Biochemist: The target is a tyrosine-type recombinase/integrase from Pseudomonadota.

Target sequence: MRRFLRFLHWANLNDLDLARFVPRTPCYRLAHLPRQLGWEDIRKAIDAIDPATPTGSRDRAILLLLATTGIRNKELRSLVLEDIRWRDAQVRIRRTKARRDRSVPLTQEAGKALADYVLRARPDCRSRRVFLVHLPPVRPIDGSTNISRIVRSALQRAGIVLNGPIGAHLIRHSLATHLVNRRRPINEIADLLGHRSIDTTAIYVKVAVSQLAEVALPFPGDA

Starting minibinder: GEEERIKLAEAVLNMLPQDYIEAFFQFIYDLEDGDDPEEAFRDYQKDVRDLDEELEAFLEAYNA

The predicted pose of the binder on its target:
Amino acid sequence: MRRFLRFLHWANLNDLDLARFVPRTPCYRLAHLPRQLGWEDIRKAIDAIDPATPTGSRDRAILLLLATTGIRNKELRSLVLEDIRWRDAQVRIRRTKARRDRSVPLTQEAGKALADYVLRARPDCRSRRVFLVHLPPVRPIDGSTNISRIVRSALQRAGIVLNGPIGAHLIRHSLATHLVNRRRPINEIADLLGHRSIDTTAIYVKVAVSQLAEVALPFPGDA
Amino acid sequence: GEEERIKLAEAVLNMLPQDYIEAFFQFIYDLEDGDDPEEAFRDYQKDVRDLDEELEAFLEAYNA
């Protein structure tokens, strides 16, 4: 939030017409948006993708990678074939600034889906980027909206209806909450997700604790 | 036929407002993740420009 307020101040100083870049939909669903999906719904969306088509193979690999690593939209689009460390079962996540790269585990299921895409369905392309637009001209997925459409289509196909923003961030939030609910150490979650500050991960902990306090009473061993 | 074009028009017009919303929120998320504000804004402008071009191409095809 603080960085958004700094952007508004910068834009106002530069006399930018912010109205052209703000959504015009009359429905401001921000107050009613779910911040996360249930883990079962993410699984349903992944399982509903038909892997037999080249696009389905790609989309399945994308969703599995998002769901198991929580990488950002930009990080997903920026992956190159050399970032996939098959022998080590890891994926290198590069940063666009002088930030430290990180490595995240490649699960067996995500690894198989990536291999199926790369070896059998990915079209020939000069680019080394993993994920491509398949309609000619074949090229890397450049726009954040392409990833958002892939996630939204997968959820819709699974019969999951949500209001508000749908995209890689929704999957990333759902993974963070899932790991908190499974009692993973907050620093491990922050390292996986590449949070600059532990404070970002702490937001998910506060939400999860609040949710648990509403439904889980009493804890075994509390006396 | 004309009915197919009308159905396509309705699908595109229903999809595009959501795409603009999602592009804006992706910009907000990039800022929260610590991206440079000017770079994040240029990425958002590109997303908006690409959506505007998609809409304009649709309108040209619809009126042809």
């Amino acid at each position: 939030m603080r960085r958004f307020l700094r952007f508004l101040h910068w834009a106002n100083l530069n006399d930018l017409d912010l109205a052209r870049f703000v959504p015009r939909t009359p429905c401001y669903r921000l107050a009613h948006l779910p911040r996360q999906l249930g883990w079962e719904d993410i699984r349903k969306a992944i399982d509903a993708i038909d892997p037999a088509t080249p696009t389905g193979s790609r989309d399945r690999a994308i969703l599995l990678l998002l769901a198991t690593t929580g990488i950002r939209n930009k990080e997903l689009r920026s992956l190159v074939l050399e970032d996939i460390r098959w022998r080590d079962a890891q994926v290198r996540i590069r940063r666009t600034k002088a930030r430290r790269d990180r490595s995240v585990p490649l699960t067996q299921e995500a690894g198989k889906a990536l291999a199926d895409y790369v070896l059998r369905a990915r079209p020939d392309c000069r680019s080394r980027r993993v994920f491509l637009v398949h309609l000619p001209p074949v090229r890397p997925i450049d726009g954040s909206t392409n990833i958002s459409r892939i996630v939204r289509s997968a959820l819709q196909r699974a019969g999951i209806v949500l209001n508000g923003p749908i995209g890689a961030h929704l999957i990333r939030h759902s993974l963070a909450t899932h790991l908190v609910n499974r009692r993973r150490p907050i620093n491990e979650i922050a390292d996986l997700l590449g949070h600059r500050s532990i404070d970002t991960t702490a937001i998910y902990v506060k939400v999860a604790v609040s949710q648990l306090a509403e439904v889980a009473l009493p804890f075994p061993g509390d006396a | 036929g004309e009915e197919e074009r009308i159905k396509l028009a309705e699908a595109v017009l229903n999809m595009l407002p959501q795409d603009y919303i999602e592009a804006f929120f992706q910009f907000i998320y990039d800022l929260e993740d610590g991206d440079d504000p000017e770079e994040a804004f240029r990425d958002y402008q590109k997303d908006v420009r690409d959506l505007d071009e998609e809409l304009e191409a649709f309108l040209e095809a619809y009126n042809a």

Structural biologist: Every structure and binding outcome here is a computed prediction, with no assay behind it.

Biochemist: The first variant is E22D/F24Y. What do the original binder residues touch?

Structural biologist: Both are in helix 1. E22 lies against target S148 and I166, salt-bridges R152 and hydrogen-bonds to the I166 backbone, while F24 rests on target F4 and P23. With the mutations, predicted binding is stronger, and this becomes the working design. The shorter D22 keeps the salt bridge and hydrogen bond, while Y24 has no lasting contact. The contacts don't explain the gain.

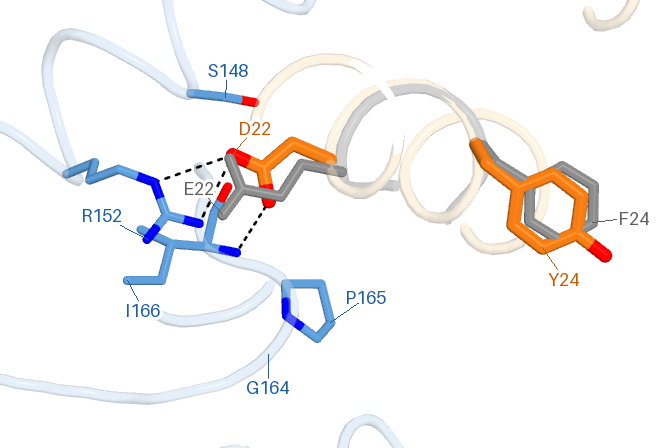
E22D/F24Y near target S148, R152 and I166, with the old binder overlaid on the new pose, old side chains gray, new ones orange and target residues blue. Only one of the repeated predictions is pictured each time, with dashes for its possible hydrogen bonds; only those that persist from model to model count as bonds in the text.

Biochemist: What about P17K/D22Q?

Structural biologist: P17, in helix 1, grazes target F21, and D22 pairs with target R152. Predicted affinity is about the same, so the working design stays. In a shifted pose, K17 meets F21, and neutral Q22 keeps the backbone hydrogen bond but loses the salt bridge. Binder D19 picks up R152, perhaps compensating.

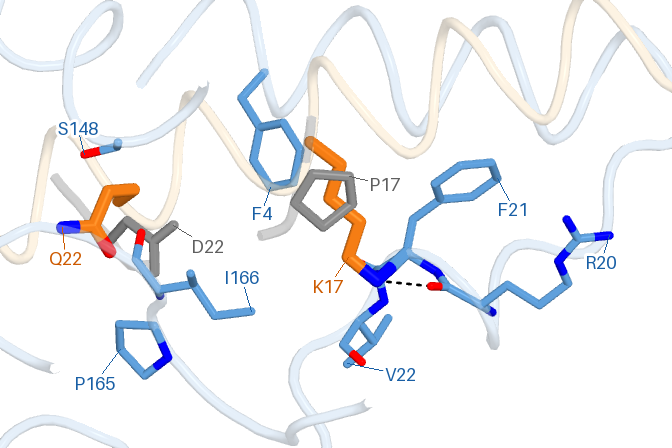
P17K/D22Q with target F21, S148 and I166.

Biochemist: And F25L/L55I?

Structural biologist: F25 sits against target A31 and P165, while L55, in helix 2, has no regular partner. Predicted affinity falls. L25 retains only P165, the pose moves, and binder Q18 and D22 lose their hydrogen bonds to the target backbone. An aromatic ring may fit against the proline better, though L55I could contribute.

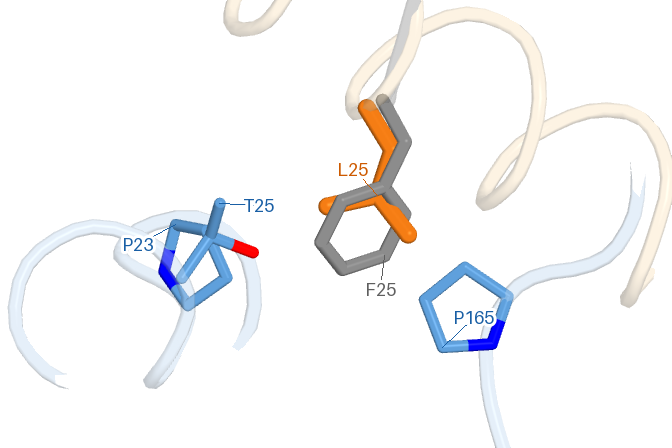
F25L near target P23, T25 and P165, with the old binder overlaid on the new pose.

Biochemist: How does D22V/F25Y fare?

Structural biologist: It changes the binder's partners for target R152, I166 and P165. This variant is far less likely to bind, by the model, and has no reliable pose. Valine can form neither the salt bridge nor the hydrogen bond, a plausible cause, but the tyrosine's share is unknown.

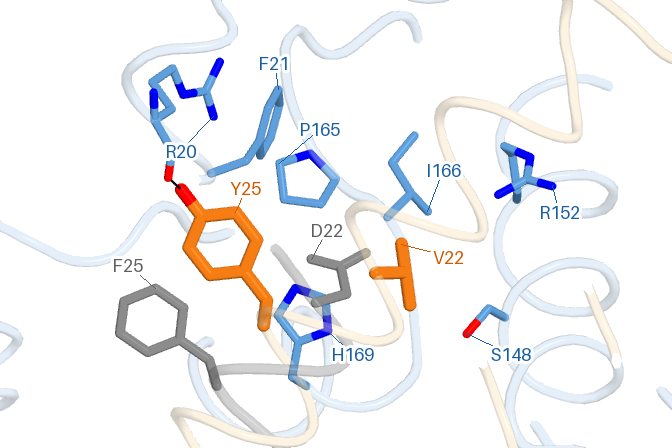
D22V/F25Y with target S148, R152, P165 and I166.

Biochemist: Next is N14S/D33Y.

Structural biologist: N14 makes no consistent contact. D33, at the end of helix 1, salt-bridges target R72 and hydrogen-bonds to R99 through its own backbone. Predicted binding is much weaker, with no trustworthy placement. A bulky, neutral ring probably suits those arginines less well than an acid.

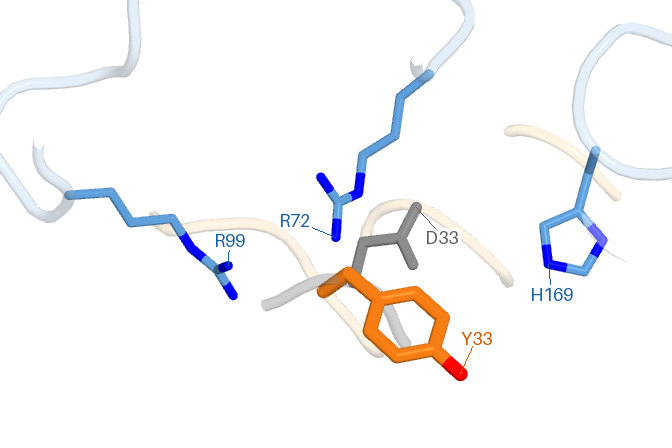
D33Y near target R72, R99 and H169, with the variant overlaid on the earlier pose.

Biochemist: What happens with A9L/G34E/D35S?

Structural biologist: A9, in helix 1, brushes target W10. In the binder's loop, G34 and D35 just reach target R99 and K74, respectively. Predicted affinity rises sharply, making this the working design. The pose shifts, L9 settles against target W10 and L16, and S35 skims R72. E34 nestles against target H195, R196 and T200, hydrogen-bonding to T200 and the backbone of R196 and S197. Binder D33 also gains a hydrogen bond to H195. Backbone NH groups are good partners for a carboxylate, so E34 is a likely contributor, though it isn't isolated.

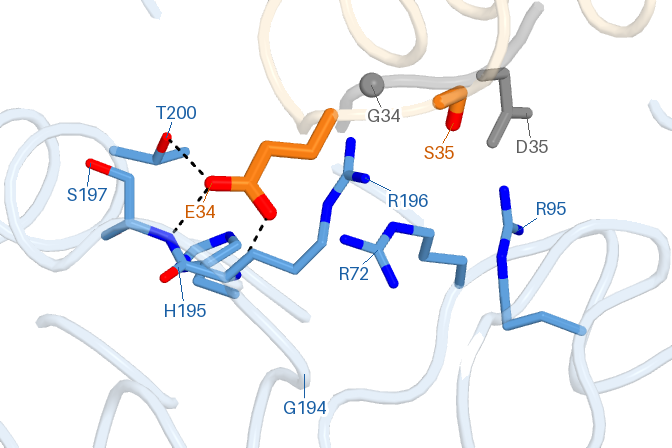
G34E/D35S with target H195, R196, S197 and T200.

Biochemist: Then I21M/E34D?

Structural biologist: I21 touches target P23, and E34 makes the network just described. Predicted binding is weaker. M21 adds target T25, but D34, while still bonded to R196, loses H195, S197 and T200. Aspartate may be too short to span the site.

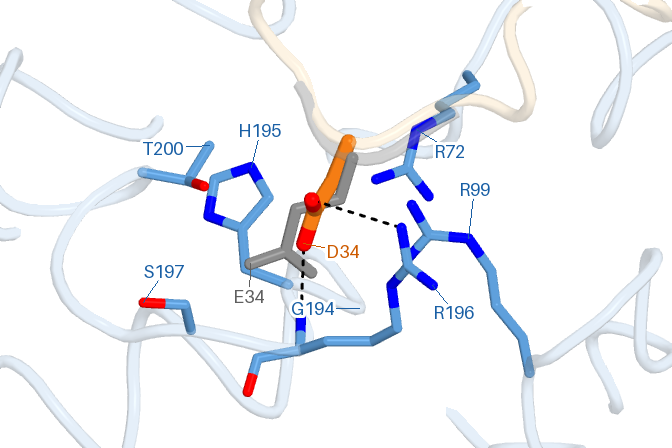
E34D with target R99, H195, R196, S197 and T200.

Biochemist: What does Y20F/F25Y/E32K do?

Structural biologist: In helix 1, Y20 leans on target F4, F25 on A31 and P165, and E32 only faintly on T200. Predicted affinity is lower. F20 loses F4, Y25 lies on target L30 and P165, and K32 hardly engages. Both the lost aromatic contact and the added positive charge near a basic surface could matter.

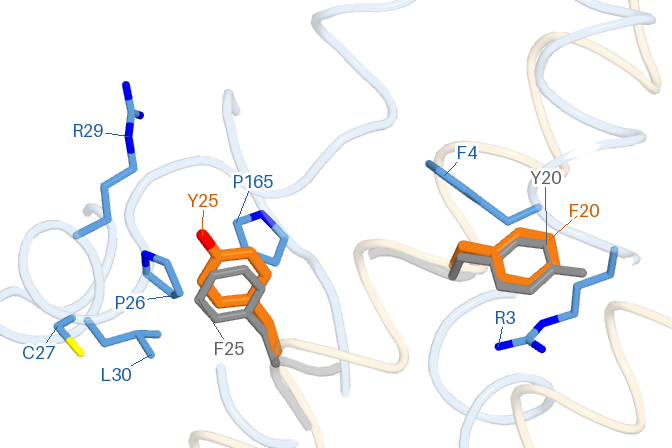
Y20F/F25Y with target F4, L30 and P165.

Biochemist: And F25Y/E34D together?

Structural biologist: F25 covers target A31 and P165, and E34 holds the site from H195 to T200. The pair is less likely to bind, by the model. Y25 keeps only P165. D34 forms salt bridges with target R99 and R196 but lacks the hydrogen bonds to S197 and T200, and binder D33 loses its salt bridge to R72. As with I21M/E34D, glutamate's reach may matter more than charge alone.

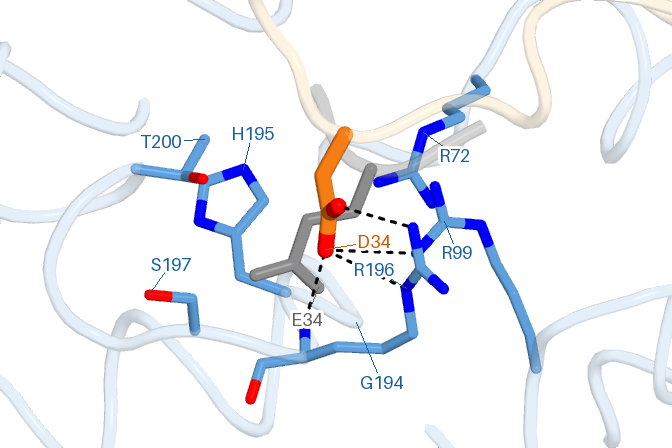
E34D with target R72, R99, R196 and T200.

Biochemist: How about L13I/Q26Y/I28Q?

Structural biologist: All are in helix 1. L13 packs against target F7 and F21, Q26 meets target N73, and I28 has no stable partner. Predicted affinity drops steeply, and the binder can't be placed with confidence. Tyrosine might crowd the polar spot at N73, but the mutations can't be separated.

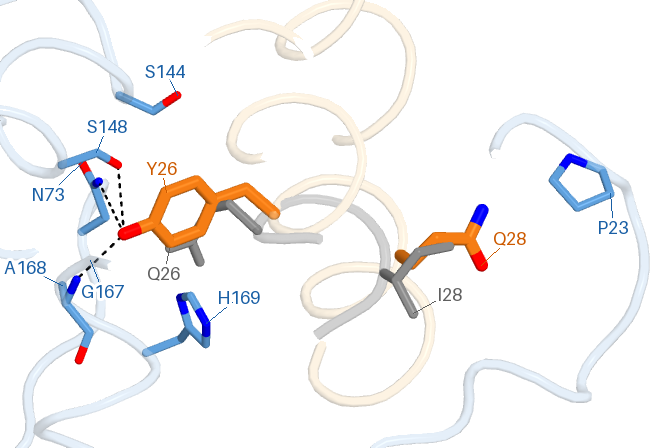
Q26Y/I28Q with target P23, N73 and S144.

Biochemist: Now E10S/P17L/D33N.

Structural biologist: E10 pairs with target R20, and P17 now rests on target F4 and P23. D33 salt-bridges target R72 and R172 and hydrogen-bonds to H195. Predicted binding is far weaker, and no dependable pose emerges. Asparagine keeps roughly aspartate's shape without its charge. Together with N14S/D33Y, that suggests position 33 needs an acid, although losing E10's charge or changing P17 may also count.

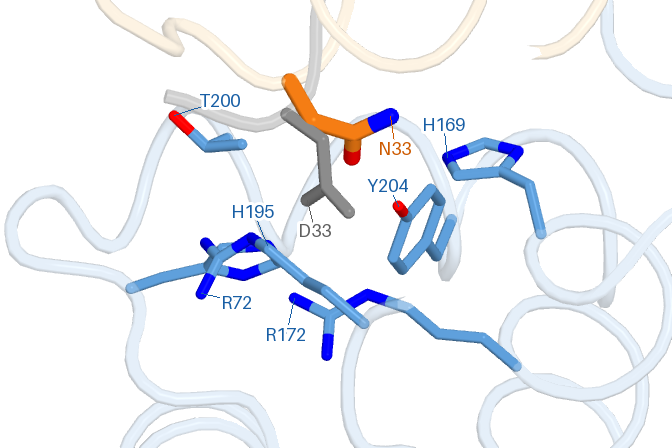
D33N near target R72, R172 and H195, with the variant overlaid on the earlier pose.

Biochemist: What comes of N14E/P17K?

Structural biologist: N14 now touches target F21, and P17 lies on target F4 and P23. Predicted affinity is higher, and this becomes the working design. Neither new residue holds a contact, but in helix 2, E38 gains a salt bridge to target K97 and K46 gains one to D142, although binder D50 also nears that acid. The benefit may be indirect, perhaps from a steadier helix 1. P17K brought no gain alongside D22Q, so its role is uncertain.

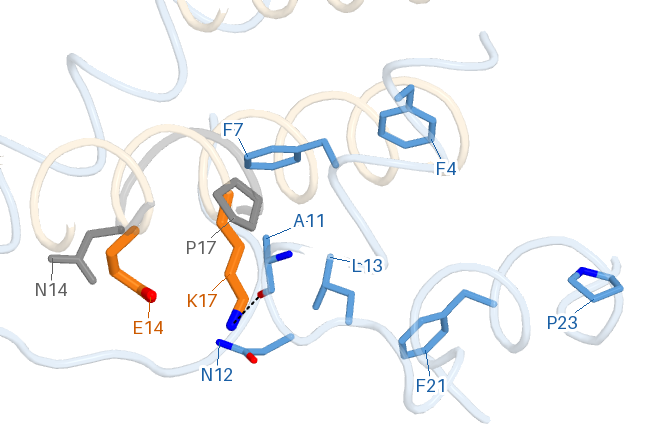
N14E/P17K with target F4, F21 and P23.

Biochemist: What about F25R/D43W?

Structural biologist: F25 rests on target P165, and D43, in helix 2, salt-bridges target K74 and R77. Here predicted affinity falls. R25 still touches P165 and W43 lies against K74, but position 43's salt bridges vanish. The pose shifts, and binder K46 loses D142. Removing an acid and adding a base probably suits this positively charged face poorly.

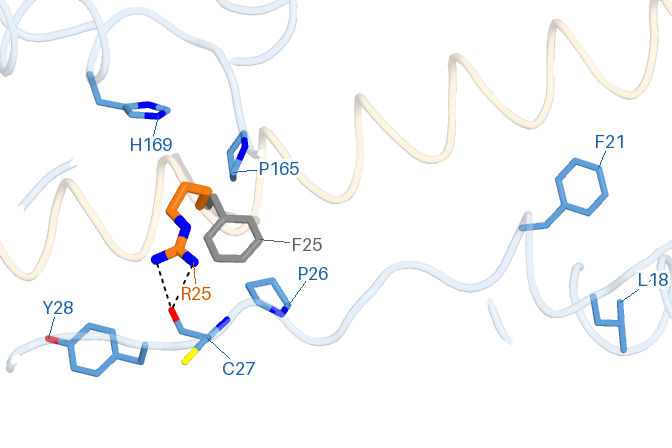
F25R with target P165 and H169.

Biochemist: And Y29I/V48L?

Structural biologist: Y29, in helix 1, packs against target H169, while V48, in helix 2, makes no sustained contact. The variant is much less likely to bind, by the model. I29 still reaches H169, but the pose moves and binder D33 loses its bonds to target R172 and H195, along with its backbone bond to R72. The tyrosine ring may help position the end of the helix, though V48L could play a part.

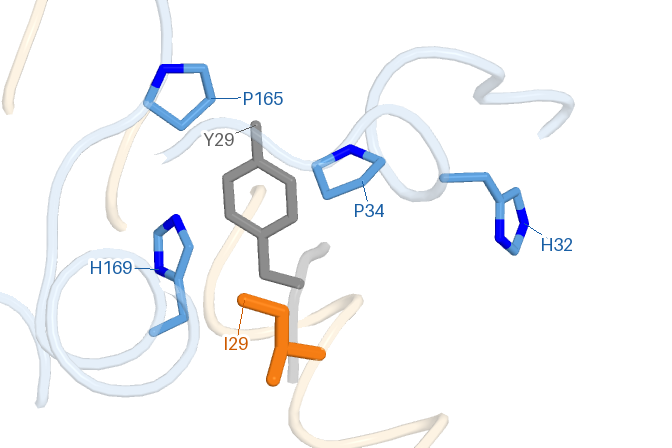
Y29I with target H32, P165 and H169.

Biochemist: How does Y24F/E34G turn out?

Structural biologist: Y24 has no steady partner, while E34 binds target R99, H195, R196, S197 and T200. Predicted binding is far weaker. F24 grazes target F21, and G34 scarcely reaches A98 and R99. As the pose shifts, binder D33 loses H195, and the salt bridges from E38 and K46 disappear. Losing the glutamate side chain is the likeliest cause.

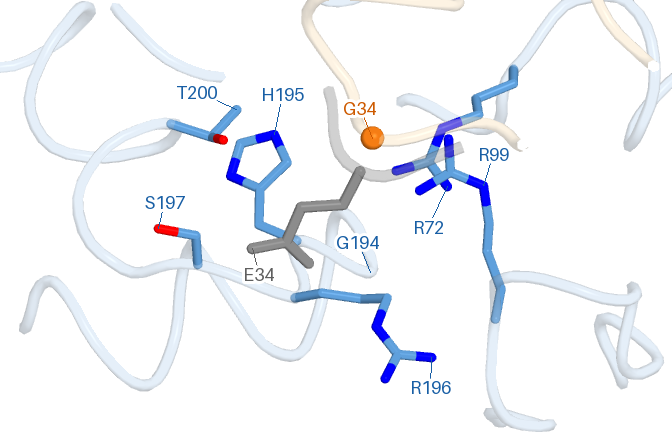
E34G with target R99, H195, R196 and T200.

Biochemist: Which design is best overall?

Structural biologist: The one carrying A9L/N14E/P17K/E22D/F24Y/G34E/D35S. Its predicted affinity is far higher than the starting design's, and its interface is modelled with confidence.

Final sequence: GEEERIKLLEAVLEMLKQDYIDAYFQFIYDLEDESDPEEAFRDYQKDVRDLDEELEAFLEAYNA

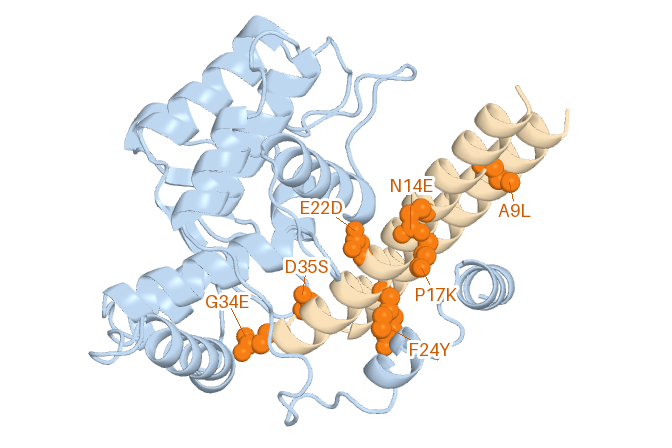
The whole final complex, with the target pale blue, the binder pale orange and side chains that differ from the start as orange spheres.

Biochemist: So what does this target want from a binder?

Structural biologist: The predictions favor well-placed acids against a basic surface, though every variant combines mutations, so preferences at single positions are inferred. The clearest are binder D33, facing target R72, R172 and H195, and E34, long enough to hydrogen-bond to T200 and the R196 and S197 backbone. Position 22 suits a polar side chain that can bond to the target's I166 backbone, with aspartate also pairing with R152.

Binder D19 and E54 meet target R149, E38 meets K97, and D43 meets K74 and R77, while the basic K46 complements target D142. The predictions also favor keeping binder aromatics, with F25 on target P165, Y29 on H169 and Y20 on F4.

They argue against neutralizing binder positions 33 or 43, shortening 34, putting valine at 22, swapping F25 for leucine, tyrosine or arginine, or trading Y29 for isoleucine.